Engineer: A lone histidine sits among the lysines, arginines and hydrophobic side chains of this helical site on small ribosomal subunit protein bS20, from Planctomycetota. The binder is a nanobody, and numbering runs sequentially along each chain.

Target: MSKEPPVPNTESAKKRVRQNVKRNALNNWRKRQVKDQVKAFLTAVHDRDVKGAEAAFSKTVAVLDKVASTSTLHKNTVSRRKSRLHKRLKALQGAGAGATK

Starting nanobody: QVQLVESGGGSAQPGGSLRLSCAVSGSVDLIINGGWFRQAPGKQRELVARISVITGKINYADSVKGRFTISRDNGWNTVYLQSNSLKPEDSAVYYCNVIVFDLFDFPEYDYWGQGTQVTVSS

Backbone model:
């Protein structure tokens, strides 16, 4: 198993290395966007801001779906992550309406 | 992972003041909330003050409103509790707490310091 990237020695090898660098930078940028949106959502949940949490949930789902469409994360991972966040939103919404069980 | 170390506890007279500090190290960019809790002997641990990392929203226990102030530095490396007009009822072990989320499927974890004793003479 090679733990080091291949050293480019042809134009095809140089192109592959350059393309991999661009893809890694884009994937890292998308991962940071997911982190930022999840942090914003969880913050709204902990602040008990129901409307803010609903808006942040919608934005977070949109980012996760975009990540799935670009193959940055597997669709099963994205679906599981959306489900976990949705449970948090439902719990917050139920606590706000707790008398109506 | 984060580590929390409290300081600034000790003895005070009624009406006195103490400033508690909580040094925070580790993955501070994953913190969503920070706060202070306290526990007196034989009682449950209770919230004293909490501050949201992103919004700065603050919640205080009713028993400390107007007397205690929570704050933090810009990097979340230190969280403070300025405790004024101290009463004997404020005597407790004070714990710093942060809530951190993990990027793998987004579980949340509470991290606690070891605690610092505050004693207000009766």
């Amino acid at each position: 198993m090679s733990k080091e990237p291949p050293v480019p020695n042809t134009e095809s090898a140089k192109k592959r290395v350059r393309q991999n660098v661009k893809r890694n930078a884009l994937n890292n940028w998308r991962k940071r966007q997911v982190k930022d949106q999840v942090k914003a959502f969880l913050t709204a949940v902990h602040d008990r801001d129901v409307k803010g949490a609903e808006a942040a949930f919608s934005k977070t789902v949109a980012v996760l779906d975009k990540v799935a469409s670009t193959s940055t994360l597997h669709k099963n991972t994205v679906s599981r992550r959306k489900s976990r966040l949705h449970k948090r939103l439902k719990a917050l919404q139920g606590a706000g309406a707790g008398a109506t069980k | 992972q984060v580590q929390l170390v409290e300081s600034g506890g000790g003895s005070a007279q009624p009406g006195g003041s103490l400033r508690l500090s909580c040094a925070v190290s580790g993955s501070v960019d994953l913190i969503i909330n920070g706060g202070w809790f306290r526990q007196a002997p034989g009682k449950q641990r209770e919230l004293v003050a909490r501050i949201s990392v992103i919004t700065g929203k603050i919640n205080y226990a009713d028993s400390v409103k107007g007397r205690f102030t929570i704050s933090r530095d810009n990097g979340w490396n230190t969280v403070y509790l300025q405790s004024n007009s101290l009463k004997p009822e404020d005597s407790a072990v004070y714990y710093c707490n942060v809530i951190v989320f993990d990027l793998f499927d987004f579980p949340e974890y509470d991290y606690w310091g070891q605690g610092t004793q505050v004693t207000v003479s009766s």

Analyst: That histidine is the target's H46. Every structure and binding effect here is computed, and none is measured. Each step makes swaps in the binder and is compared with the reference, the best design so far.

Engineer: Start with I54L/K57R in CDR2. I54 rests against the target's K39, A40 and T43, and K57 lies along its D47, hydrogen-bonding to the backbone. What happens?

Analyst: The pair underperforms in silico. L54 meets K39, L42 and H46, and R57 makes a salt bridge with D47. But the nanobody sits differently, and its D29 loses its bonds to the target's K35 and K39, which may outweigh the gains. The starting design remains the reference.

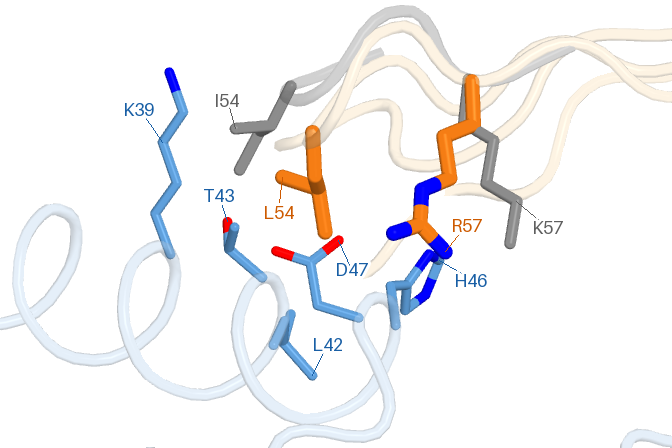
I54L/K57R near target K39, L42, T43, H46 and D47, with the old binder overlaid on the new pose, old side chains gray, new ones orange and target residues blue. These views use one predicted model apiece and draw its polar contacts as dashes; the text follows the consensus of the predictions, so the two can differ.

Engineer: And F106L in CDR3? The phenylalanine lies against the target's V38, R81 and L85.

Analyst: It is expected to be a weaker binder, so the phenylalanine stays. The prediction cannot place this variant reliably, leaving its contacts uncertain. Leucine may be too small to fill the space the ring occupies.

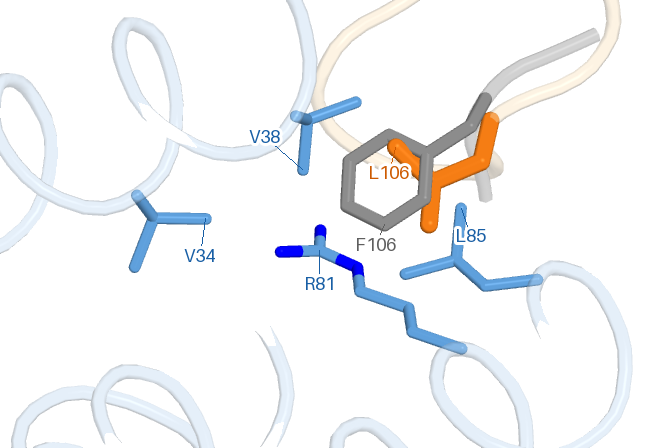
F106L beside target V34, V38, R81 and L85.

Engineer: What about I54L/F104E? I54 has the same neighbours as before, and F104, in CDR3, only grazes the target's R80 and R81.

Analyst: Predicted binding is improved, and this becomes the reference. L54 touches A40 and T43, while E104 hydrogen-bonds to R81 through the backbone, although the binder's D105 loses its salt bridge there. An acid plausibly suits these arginines better than a loosely engaged ring, but the two swaps can't be separated.

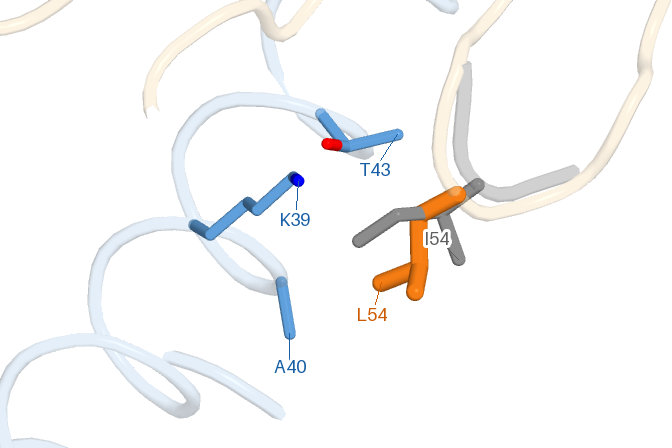
I54L beside target K39, A40 and T43.

Engineer: Take K57R/P107E. K57 still contacts the target's D47, and P107 in CDR3 has no lasting partner.

Analyst: This design is predicted to bind more tightly, and both swaps carry forward. E107 lies along the target's R84 and forms a salt bridge with it, while R57 hardly reaches D47. CDR1 also rearranges its contacts with the target's K35 and K39. The new charge pair is a plausible cause, though it isn't tested alone.

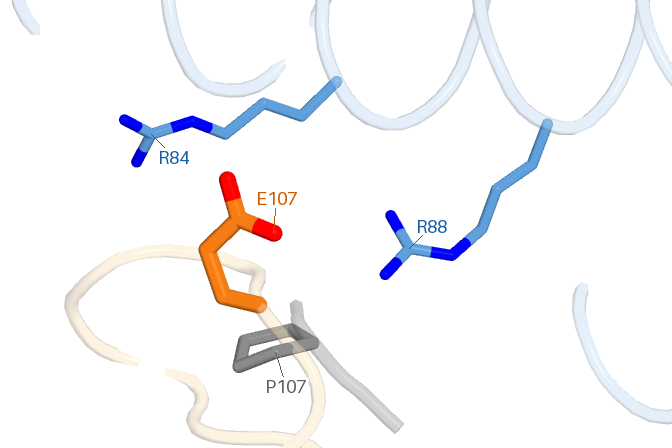
P107E beside target R84 and R88.

Engineer: How does L30I/S52N fare? L30 in CDR1 now leans on the target's K39, and S52 in CDR2 no longer holds anything consistently.

Analyst: It outperforms in silico and takes over as the reference. I30 nestles among the target's K35, V38, K39 and L42. N52 hydrogen-bonds to H46, which the binder's I32 also touches. Isoleucine's branching may fit this stretch of helix better, and asparagine reaches farther than serine, so either could contribute.

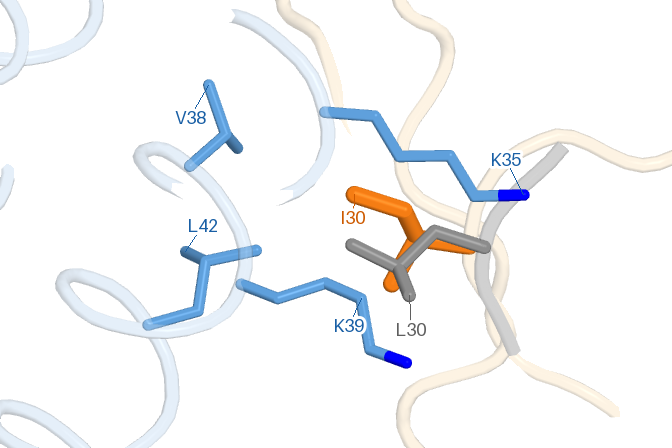
L30I among target K35, V38, K39 and L42.

Engineer: T55 in CDR2 sits against the target's H46. What does T55G do?

Analyst: It gives a poorer predicted binder and is dropped. G55 makes no persistent contact. The binder's N52 moves from H46 to T43 and D47, and its L54 leaves L42. Threonine probably helps hold the loop around the histidine, which a flexible glycine would do less well.

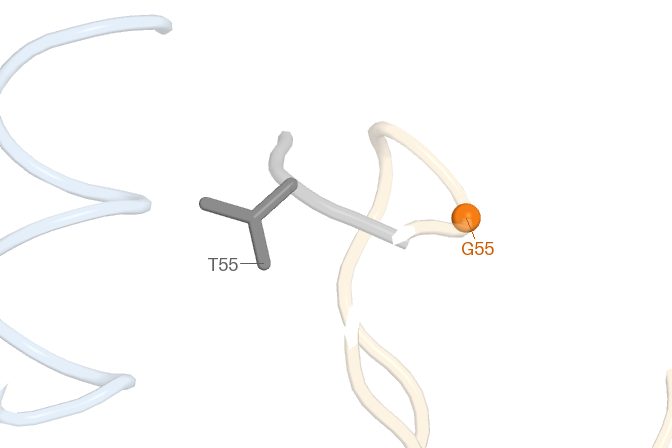
T55G, with the old binder overlaid on the new pose and no target residue near enough to draw.

Engineer: And L103G, in CDR3? The leucine covers the target's K35 and V38.

Analyst: Predicted binding is reduced, so the leucine remains. G103 makes a backbone hydrogen bond to the target's R81, but has no side chain to cover the valine or the hydrocarbon stem of the lysine. That lost cover seems to be worth more than the new bond.

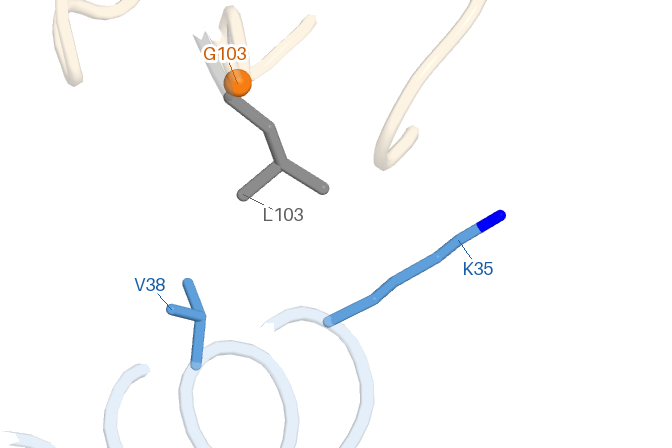
L103G beside target K35 and V38.

Engineer: Consider L103F/E107L. L103 has those same contacts, and E107 is paired with the target's R84.

Analyst: Together they are predicted to bind more weakly, and neither is kept. F103 still covers K35 and V38, and L107 still touches R84, but the salt bridge is gone. So are the hydrogen bonds from binder N52 to H46 and from binder E104 to R81. Losing the charge pair may matter, though the larger ring could share the blame.

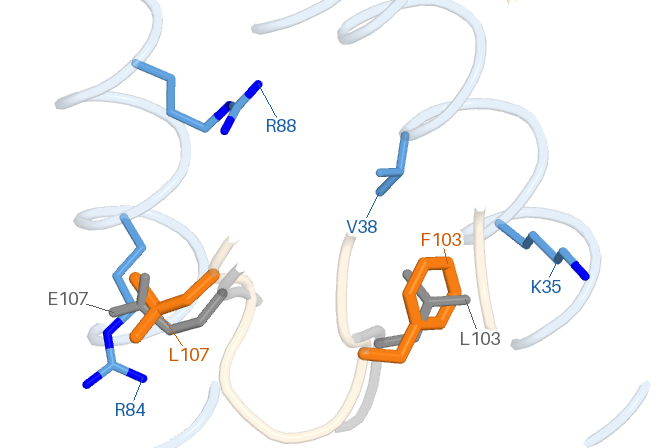
L103F/E107L near target K35, V38, R84 and R88.

Engineer: E108 in CDR3 runs alongside the target's R88 and forms a salt bridge with it. What comes of E108V?

Analyst: Predicted binding is essentially unchanged, and the reference stands. V108 touches R88 without a charge pair, and the binder's F101 picks up the target's L85. Either the glutamate's bridge contributes little, as is common for exposed ones, or nonpolar contact makes up for it.

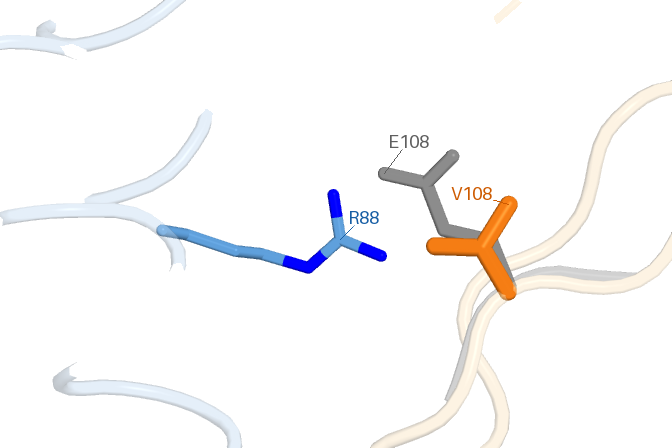
E108V beside target R88.

Engineer: What of F101W/F106N, both in CDR3? F101 touches the target's V38, L42 and R88, while F106 sits among V38, L64, R81, R84 and L85.

Analyst: That combination underperforms in silico and is set aside. W101 keeps V38 and L42 but loses R88. N106 touches L85 and hydrogen-bonds to the backbone of R81, giving up V38, L64 and R84. A small polar residue probably fills this hydrophobic hollow poorly, in line with F106L, though the tryptophan may cost something too.

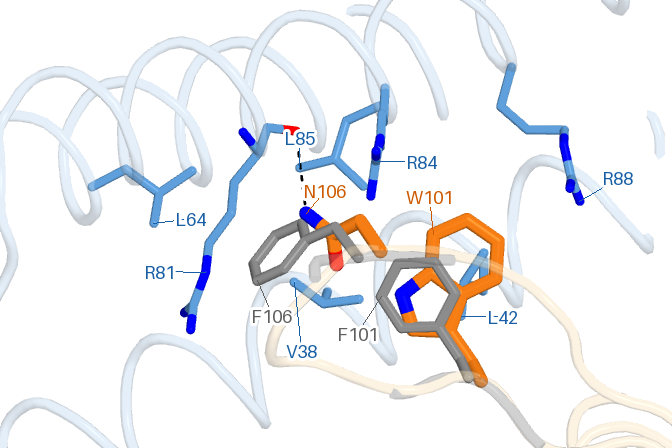
F101W/F106N among target V38, L42, L64, R81, R84, L85 and R88.

Engineer: Suppose the threonine against the target's H46 becomes aromatic, with T55Y?

Analyst: The result is expected to be a weaker binder, so T55 stays. Y55 contacts the target's T43 instead, and the binder's N52 loses its hydrogen bond to H46. Since glycine breaks that bond too, threonine may be about the right size to support the arrangement.

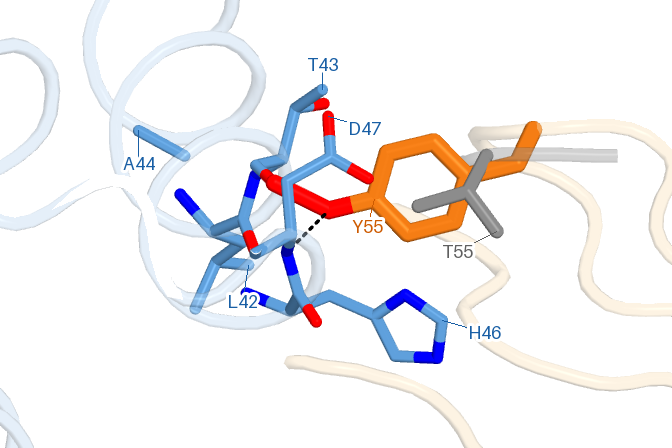
T55Y near target L42, T43, A44, H46 and D47.

Engineer: I30 is tucked among the target's K35, V38, K39 and L42. How does I30K compare?

Analyst: It is a far poorer predicted binder and is discarded. K30 finds no stable partner, and the nanobody repositions, separating its N52 from H46 and its L54 from L42. The swap likely hurts both by removing a hydrophobic anchor and by putting a positive charge near the target's lysines.

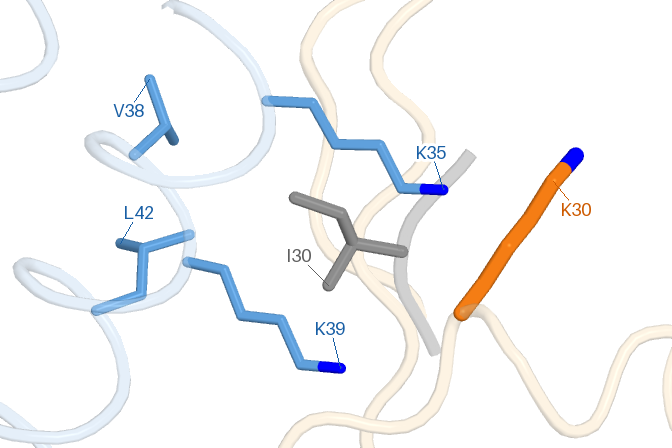
I30K near target K35, V38, K39 and L42.

Engineer: And L54H/L103D? L54 rests on the target's L42 and T43, and L103 on K35 and V38.

Analyst: Predicted binding is greatly reduced, so both leucines remain. H54 touches A40 and T43 but not L42. D103 keeps K35 and gains a backbone hydrogen bond to R81, but loses V38, as does the binder's I30. Polar replacements appear to uncover the target's hydrophobic strip, though each swap's share is unknown.

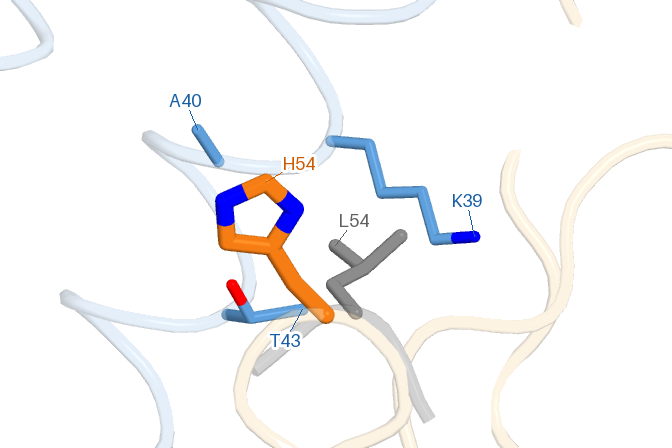
L54H near target K39, A40 and T43, with the old binder overlaid on the new pose.

Engineer: What does E108D do? The glutamate both lies along the target's R88 and pairs with its charge.

Analyst: This one is a better predicted binder and becomes the reference. D108 keeps the salt bridge without lying along the arginine. The binder's L54 gains H46, and its F101 gains L85. A shorter acid may pair with less loss of flexibility, but the contacts don't settle it, since F101 also reaches L85 with E108V.

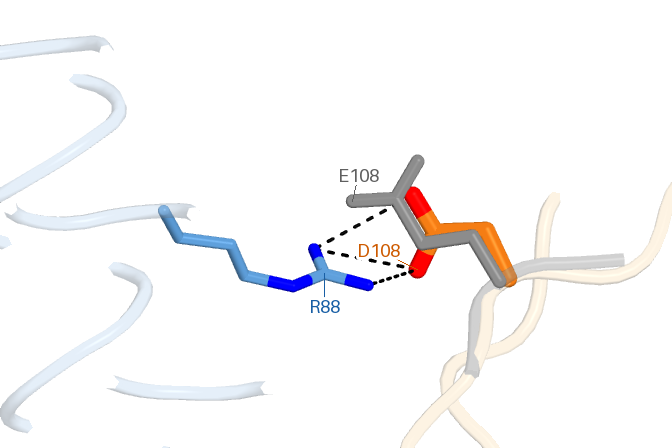
E108D beside target R88.

Engineer: Now F101Y/E104G. F101 contacts the target's V38, L42, L85 and R88, and E104 has a salt bridge and a backbone hydrogen bond to R81.

Analyst: The variant is predicted to bind more weakly, and the reference holds. Y101 loses L85, while G104 retains the backbone bond but cannot form the salt bridge. A hydroxyl in a hydrophobic patch, the missing charge or a looser loop could each be responsible.

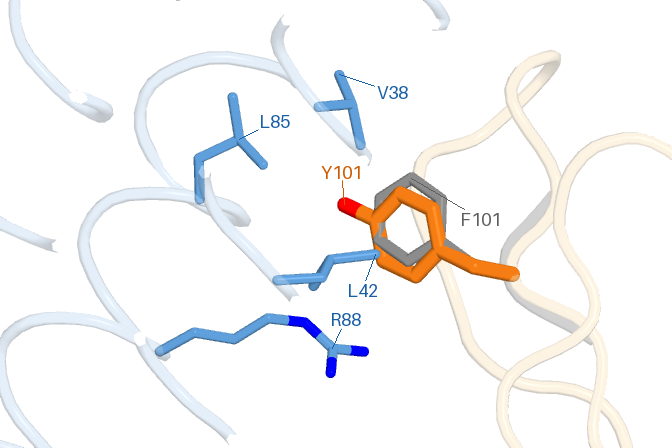
F101Y among target V38, L42, L85 and R88.

Engineer: In the reference, R57 has a salt bridge to the target's D47. What follows from R57E?

Analyst: It underperforms by a wide margin in silico, so arginine stays. E57 has no lasting contact, the nanobody settles in a different position, and its E104 loses the bridge to R81. Repulsion from D47 is the likely cause: the site is mostly basic, but this edge is acidic.

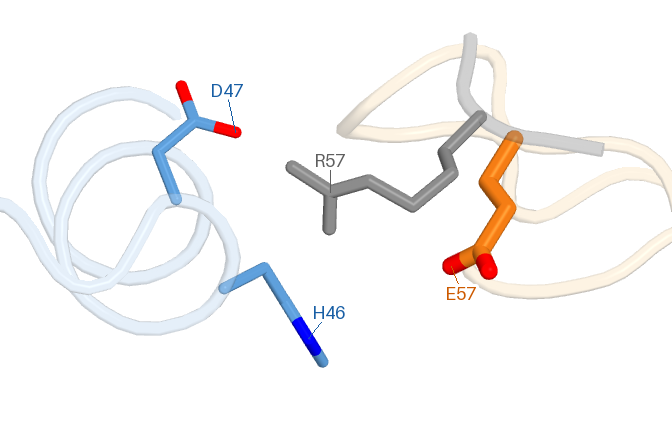
R57E near target H46 and D47.

Engineer: What about I30L/L54I, which restores two starting residues? I30 touches the target's K35, V38, K39 and L42, and L54 touches K39, L42, T43 and H46.

Analyst: It is expected to be a much weaker binder, and neither swap is kept. L30 retains only K39, and I54 loses K39. The binder's N52 also lets go of H46, and its F101 of L85. Leucine and isoleucine are isomers, so branching shape probably matters here, though the effect can't be assigned to one position.

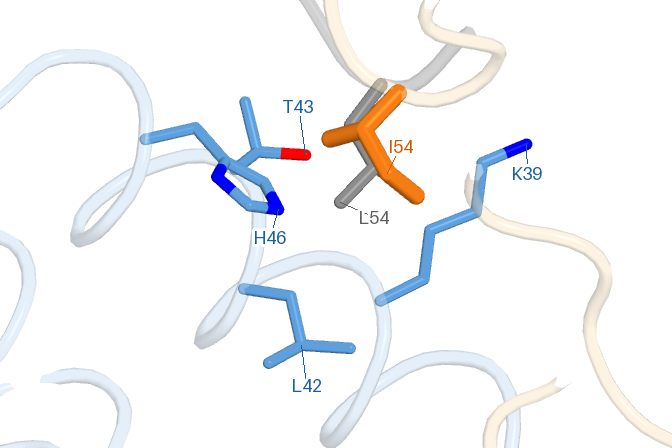
L54I beside target K39, L42, T43 and H46.

Engineer: Which design comes out best overall?

Analyst: The one carrying L30I/S52N/I54L/K57R/F104E/P107E/E108D. It is predicted to bind far more tightly than the start, and its interface is modelled with confidence.

Final nanobody: QVQLVESGGGSAQPGGSLRLSCAVSGSVDIIINGGWFRQAPGKQRELVARINVLTGRINYADSVKGRFTISRDNGWNTVYLQSNSLKPEDSAVYYCNVIVFDLEDFEDYDYWGQGTQVTVSS

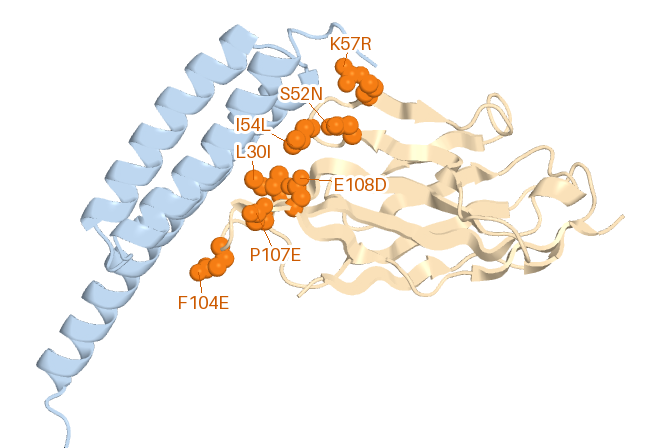
The whole final complex, with the target pale blue, the binder pale orange and side chains that differ from the start as orange spheres.

Engineer: So what does this target want from a binder?

Analyst: The predictions favor hydrophobic cover over the target's V38, L42, L64 and L85 and the stems of K35 and K39. The binder supplies it with isoleucine at 30, leucines at 54 and 103, and phenylalanines at 101 and 106. At the target's H46, they favor a compact threonine at binder position 55, alongside a hydrogen-bonding asparagine at 52.

Around that core, they favor matched charges: binder E104, E107 and D108 facing the target's R81, R84 and R88, and binder R57 facing D47. Position 108 tolerates valine, though aspartate does best. The support for 30, 55, 57, 103, 106 and 108 includes single swaps, while the rest comes from combined ones.

What they disfavor is a positive charge at 30, an acid at 57, glycine or a bulky ring at 55, and smaller or polar side chains in place of the hydrophobic core.